The starting design is a helical minibinder of 85 residues, set against a ParB/Spo0J HTH domain-containing protein.

Target: MMKAETAAKKLGILLSAAPDSFTAEPISREQLDGILADPPAWLVELRANGPHPRPVVAARLGVSISGLNRAEMTEPLTTAEIKHLLETKPQWLVVERATQHEVREEQIRVKNAQAGKEALAKEAAKKDSSKKHTK

Starting design: SIIERIREMKEERVEEILNLKEKYDEDEIEDKFDELWNQFYYEALDVVTKYMDDEESEEEKEELEEIYEIMQEIQYLYEELYLYR

Computed backbone of the complex, before any changes:
Amino acid sequence: MMKAETAAKKLGILLSAAPDSFTAEPISREQLDGILADPPAWLVELRANGPHPRPVVAARLGVSISGLNRAEMTEPLTTAEIKHLLETKPQWLVVERATQHEVREEQIRVKNAQAGKEALAKEAAKKDSSKKHTK
Amino acid sequence: SIIERIREMKEERVEEILNLKEKYDEDEIEDKFDELWNQFYYEALDVVTKYMDDEESEEEKEELEEIYEIMQEIQYLYEELYLYR
Repeated sequence: MMKAETAAKKLGILLSAAPDSFTAEPISREQLDGILADPPAWLVELRANGPHPRPVVAARLGVSISGLNRAEMTEPLTTAEIKHLLETKPQWLVVERATQHEVREEQIRVKNAQAGKEALAKEAAKKDSSKKHTK
Repeated sequence: SIIERIREMKEERVEEILNLKEKYDEDEIEDKFDELWNQFYYEALDVVTKYMDDEESEEEKEELEEIYEIMQEIQYLYEELYLYR
């Protein structure tokens, strides 16, 4: 048996938006496996339209969870509300997206620098072997 | 590893995103992207959380964070390709 909150996290849905029958009692792994194997209409609807948990909202908006907190975005959002925000681009969203975009670009530069270091190490090893032949 | 599997799944989805304009009319692309984003997110989530219980491991936390980062990358990729042309 697992807590309803844990099951909702595994399903990627907002617990407070799930039907009372799902939230009333702890859920067995077998019950959860059954839901995943044959998703009921309420789950299909929640996954498609929300209201969504904060990680989904942050990911769709291109902001950090900290960025949501700074903007005082405390309420769950539906897919339609997320799309509306992306269309209207309020100032807080523009600022937080720019912040997160800079963080992502830096993470990519770090990954590329590491890959480049590995490639240079391989090339140096090849040159050492070739140098032996040229002498 | 589960992170390698998720990254492989990402590469397949990136290919699908790159090809949306070849398969769909301009007015359909947003809906098709939303479908792909949702399909991938929940597929990746199912892979990571398959054996997860009330006590989340540090490995599972890292894997969930990787999904979050990938989903943001995919959203930004879509925007760069189709909204700011």

The binder's second helix runs from the target's Lys83 and Arg60 toward its Lys10, while the third lies across the target's Ala59 and Gly62 and reaches Arg97 and Arg104. All structures and effects on binding here come from computation, not experiment. Each variant modifies the incumbent, the best design so far, and is compared with it.

What does E73Y/Y76R do? The binder's Glu73 forms a salt bridge with target Arg104, and its Tyr76 packs against and hydrogen-bonds to target Gly62 and Arg97.

Prediction: The variant binds worse. Tyr73 only grazes Arg104, while Arg76 loses Gly62 and brings positive charge near Arg97. Either the lost ion pair or the repulsion could be responsible.

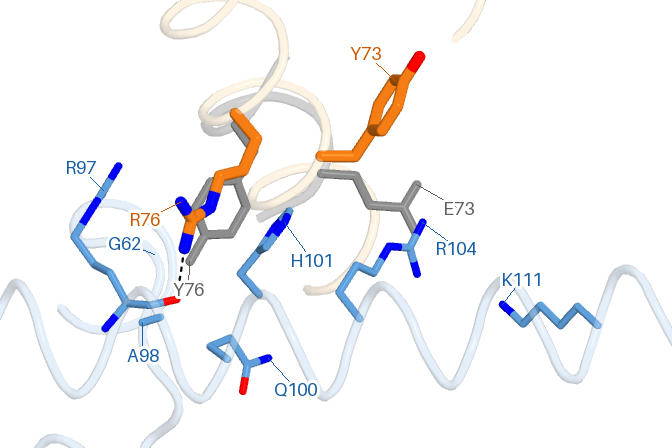
E73Y/Y76R near target Gly62, Arg97 and Arg104, with old side chains gray, new ones orange and target residues blue. Throughout, dashed lines are the polar contacts of just the one model drawn; the description keeps to bonds found in a majority of the models.

How does D27K fare? Asp27, in the binder's second helix, has no lasting contact with the target.

Prediction: Binding is essentially unchanged. Lys27 makes no lasting contact either, which probably explains why reversing the charge matters so little.

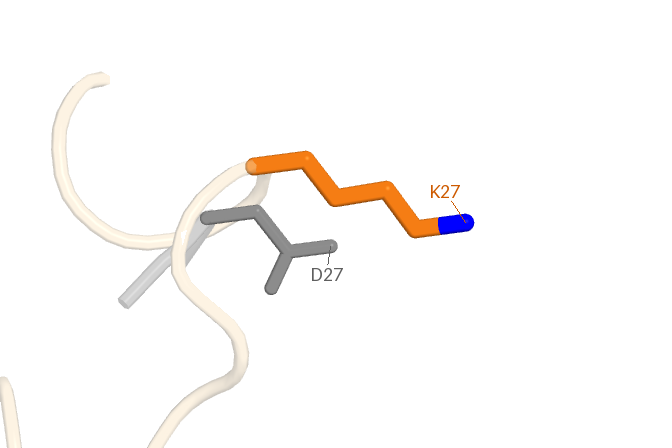
D27K, with no target residue close enough to draw.

What follows from F33L/D34N? The binder's Phe33 brushes target Arg60, and its Asp34 forms salt bridges with target Arg60 and Lys83.

Prediction: This is a poorer predicted binder. Leu33 falls out of contact, and Asn34 hydrogen-bonds to Arg60 and rests against Lys83. A neutral amide cannot pair charges, but the change at position 33 could also account for the result.

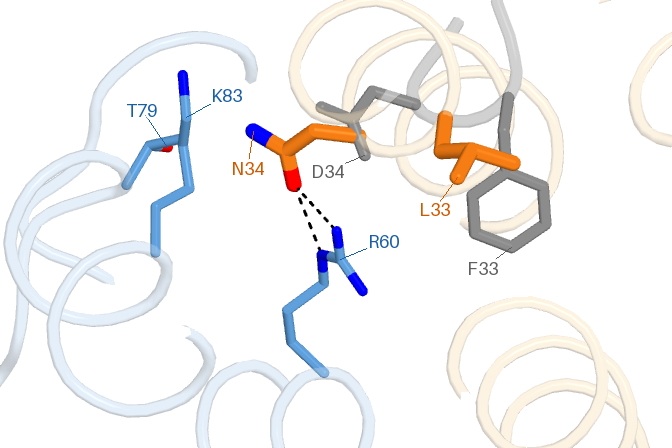
F33L/D34N beside target Arg60, Thr79 and Lys83.

What about T49E? The binder's Thr49 packs against target Lys10 and hydrogen-bonds to it through its own backbone.

Prediction: It is predicted to bind worse. Glu49 gains a salt bridge to Lys10, but the binder's Met52 stops packing on target Lys9 and Lys10. The longer, charged side chain may disturb the local fit more than its ion pair repays.

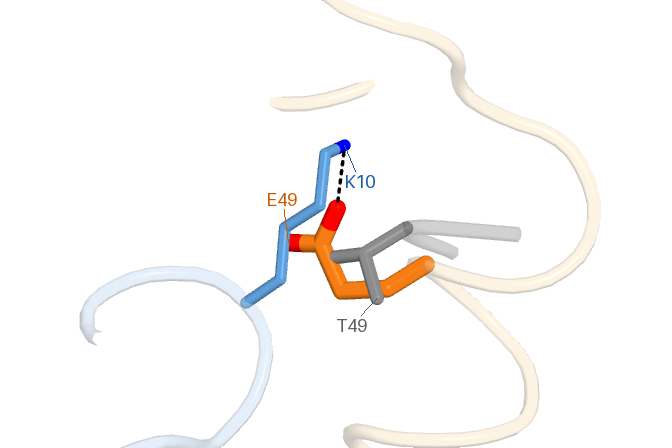
T49E next to target Lys10.

How does L45Q/Y68F compare? The binder's Leu45 rests on target Lys10. Its Tyr68 covers target Ala58 and Ala59 and hydrogen-bonds to the backbone of Val63.

Prediction: The two designs bind about equally. Gln45 finds a hydrogen bond to the backbone of target Lys9, while Phe68 keeps the packing without the bond to Val63. Both replacements may be tolerated, or their effects may cancel.

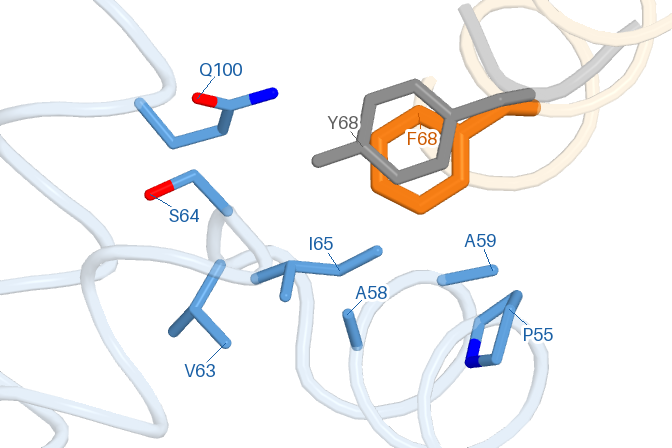
Y68F among target Ala58, Ala59 and Val63.

And if L45R replaces that same leucine on target Lys10?

Prediction: The variant is a poorer binder. Arg45 hydrogen-bonds to the backbone of target Lys9 and touches Gly12, but the binder's Thr49 and Lys50 lose their backbone bonds to Lys10. A long, positive side chain plausibly sits badly beside the target's lysines.

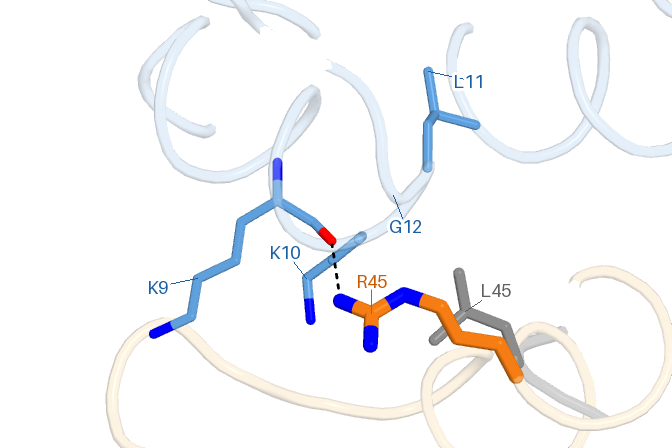
L45R alongside target Lys9, Lys10, Leu11 and Gly12.

What comes of E30K/M71L? The binder's Glu30 pairs with target Lys83 but lies near the like-charged Glu87, and its Met71 just reaches target Ala59.

Prediction: Binding is predicted to worsen. Lys30 switches partners to Glu87 and Leu71 packs on Ala59. Both contacts look reasonable, so they offer no clear explanation.

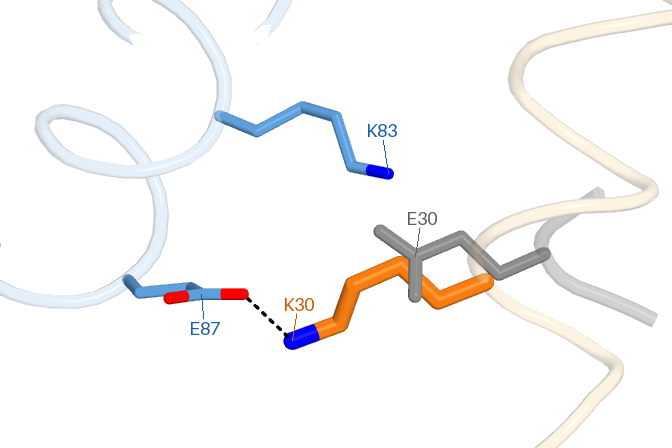
E30K with target Lys83 and Glu87.

How does Y41F/M71F turn out? The binder's Tyr41 packs on target Val56, and its Met71 is at the margin of target Ala59.

Prediction: The pair makes a poorer predicted binder. Phe41 retains Val56, and Phe71 has no stable target contact. These small differences do not reveal which replacement is costly.

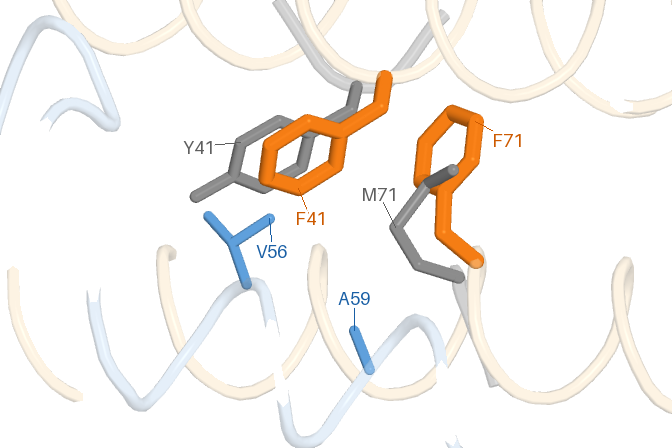
Y41F/M71F near target Val56 and Ala59.

What is the effect of K50Y? The binder's Lys50, at the end of the second helix, hydrogen-bonds through its backbone to target Lys10 and Arg29.

Prediction: Binding stays about level. Tyr50 keeps both bonds, presumably because it offers the same backbone atoms.

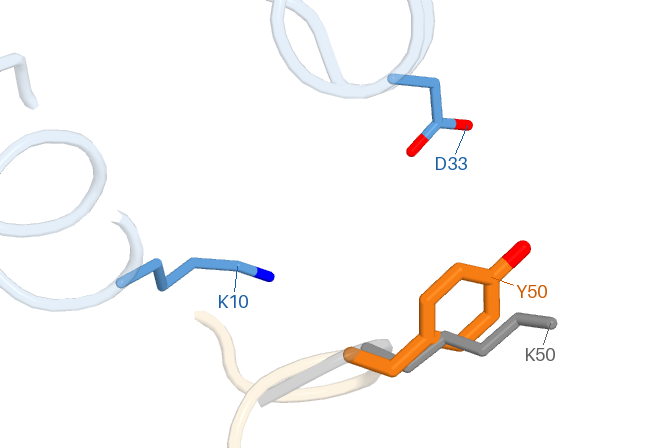
K50Y near target Lys10 and Asp33.

What happens with K50M/Q72M? Besides those backbone bonds from Lys50, this involves the binder's Gln72, which hydrogen-bonds to target Ala58, Val63 and Gln100 and packs on Ala59, Gly62 and Gln100.

Prediction: This variant binds worse. Met50 keeps only the bond to Arg29. Met72 touches Gly62 and Gln100 but gives up Ala59 and the hydrogen bonds. It may fit this surface poorly, though its effect cannot be separated from that of Met50.

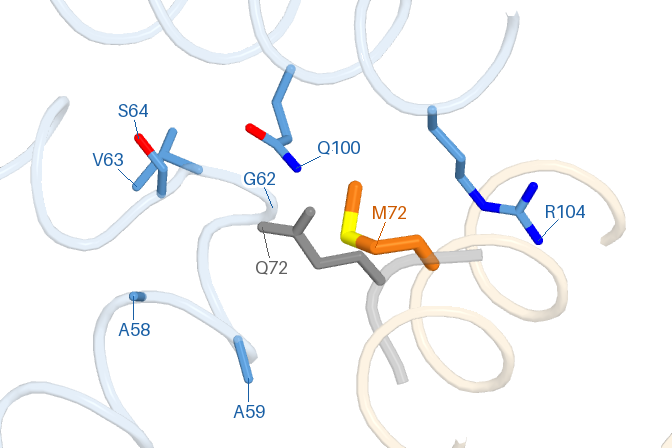
Q72M among target Ala58, Ala59, Gly62, Val63 and Gln100.

Where does L45A/K50P lead? Both of these binder positions engage target Lys10, Leu45 by packing and Lys50 through its backbone.

Prediction: It is predicted to bind far worse. Ala45 scarcely reaches Lys10, and Pro50 leans on it without the former hydrogen bonds. Alanine removes packing surface, and proline, which lacks a backbone NH, may distort the end of the helix.

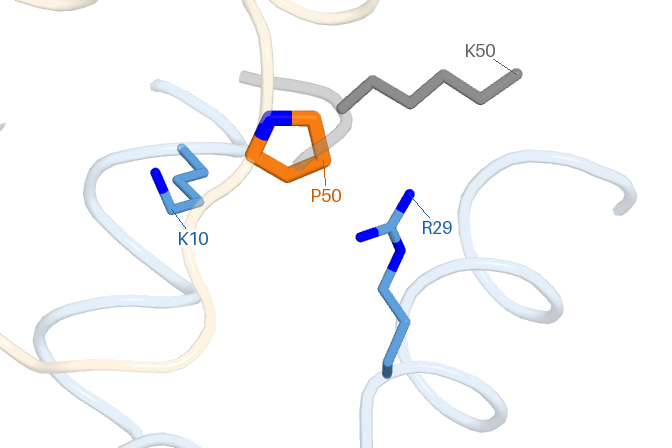
K50P beside target Lys10 and Arg29.

What does Q72V do on its own? The binder's Gln72 packs on target Ala59 and Gly62 and hydrogen-bonds to Ala58, Val63 and Gln100.

Prediction: The variant is a better predicted binder and becomes the incumbent. Val72 makes none of those hydrogen bonds but still packs on Ala59 and Gly62. A compact nonpolar group may suit these small residues, and it avoids the cost of stripping water from an amide. Methionine, also nonpolar, is longer and did not keep Ala59.

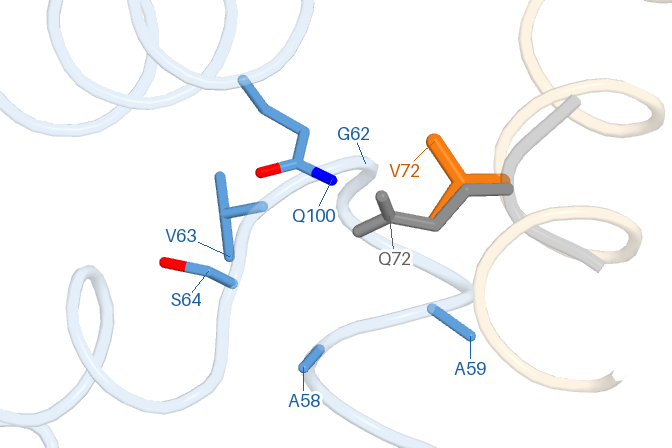
Q72V facing target Ala59 and Gly62, with Val63 and Gln100 nearby.

With Val72 in place, how does R7M/Y84E fare? Arg7, in the binder's first helix, lies near the like-charged target Lys111. Tyr84, at the binder's tail, packs against and hydrogen-bonds to target Lys89.

Prediction: The variant binds worse. Neither new residue holds a contact with the target. Losing the tyrosine's hold on Lys89 may outweigh any relief from repulsion.

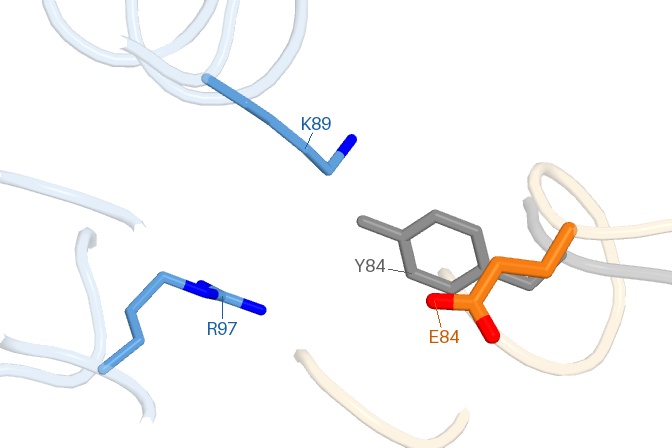
Y84E near target Lys89 and Arg97.

What results from D34L/L45E? The binder's Asp34 bridges to target Arg60 and Lys83, and its Leu45 lies against target Lys10.

Prediction: This is a much poorer binder. Leu34 touches Lys83 without any salt bridge, and Glu45 only skims the target from Lys9 to Gly12. Contacts thus thin out at separate points along the second helix, and both changes may contribute.

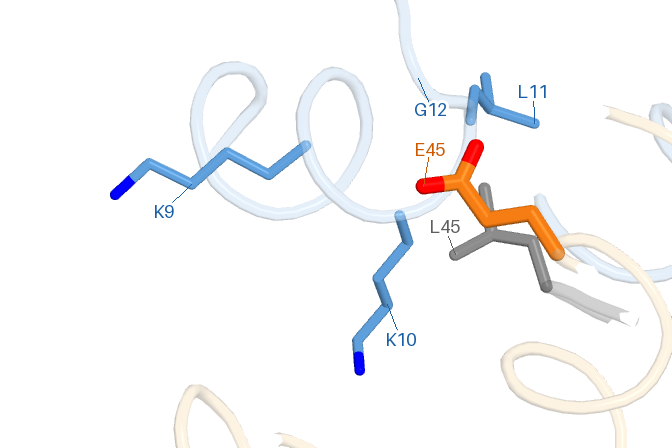
L45E alongside target Lys9, Lys10, Leu11 and Gly12.

How does N38Y/E73Q perform? In the incumbent, the binder's Asn38 hydrogen-bonds to the backbone of target Arg47, and its Glu73 now only grazes target Arg104.

Prediction: It is predicted to bind better, and both replacements are carried forward. Tyr38 packs against target His52, Arg60 and Thr79, while Gln73 has no persistent contact. The broad ring may fill space that asparagine left open, although neither replacement is tried alone. The gain comes despite the binder's Glu30 and Asp34 losing their salt bridges to target Lys83.

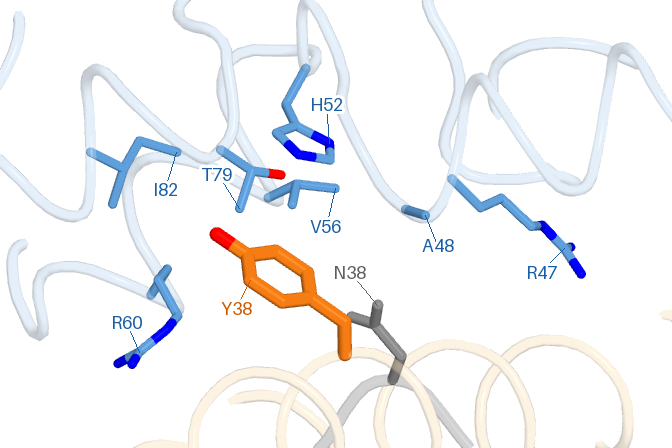
N38Y among target Arg47, His52, Arg60 and Thr79.

What does F33L do by itself in this incumbent? The binder's Phe33 has only a glancing contact with target Arg60.

Prediction: The variant binds far worse. Leu33 is out of touch with the target, and the binder's Tyr68 loses its hydrogen bond to target Val63. Such small changes hardly explain the drop, so the ring may be supporting the binder's own helix packing. The result also cautions against blaming Asn34 for the earlier F33L/D34N outcome.

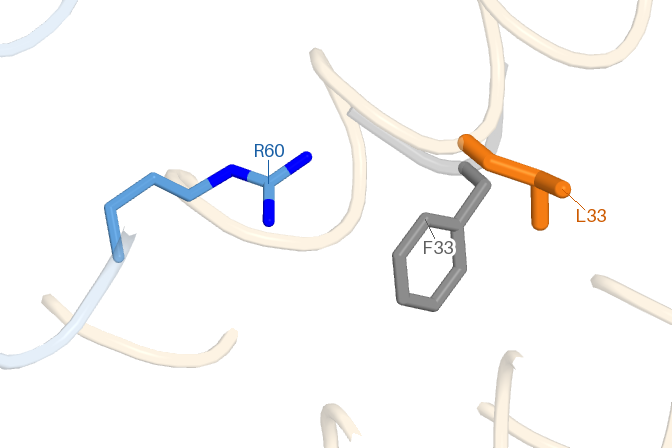
F33L near target Arg60.

The best design overall carries N38Y/Q72V/E73Q. It is predicted to bind far better than the starting design, and its interface is modelled with confidence.

Final design: SIIERIREMKEERVEEILNLKEKYDEDEIEDKFDELWYQFYYEALDVVTKYMDDEESEEEKEELEEIYEIMVQIQYLYEELYLYR

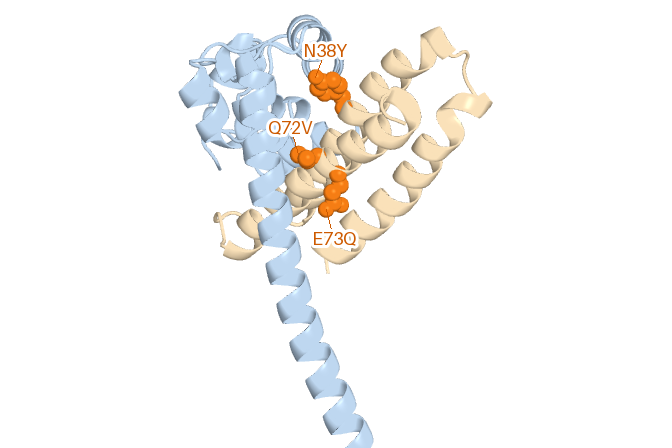
The final complex, with the target pale blue, the binder pale orange and the side chains that differ from the start as orange spheres.

For this target, the predictions favor aromatic and nonpolar packing surrounded by acidic side chains. The binder's Trp37, Tyr38 and Tyr41 cover the target around His52, Val56, Ala59 and Arg60, and Tyr42 and Tyr68 add packing and hydrogen bonds to the target backbone. Binder position 72 does best with compact valine. Leu45 and Thr49 suit the region around target Lys10, though glutamine at 45 is tolerated alongside Y68F. In the final model, the binder's Asp31, Asp34, Asp46, Asp54, Glu60 and Glu79 pair with target Lys83, Arg60, Arg47, Arg29, Lys10 and Arg97, respectively.

The predictions also favor keeping the binder's Phe33, however little it touches the target, and avoiding arginine at 45 and glutamate at 49. Evidence from paired replacements is less certain, but argues against alanine or glutamate at 45, proline at 50, arginine at 76, and removing Asp34 or Tyr84. An added salt bridge is no assurance of better predicted binding unless the packing around it holds.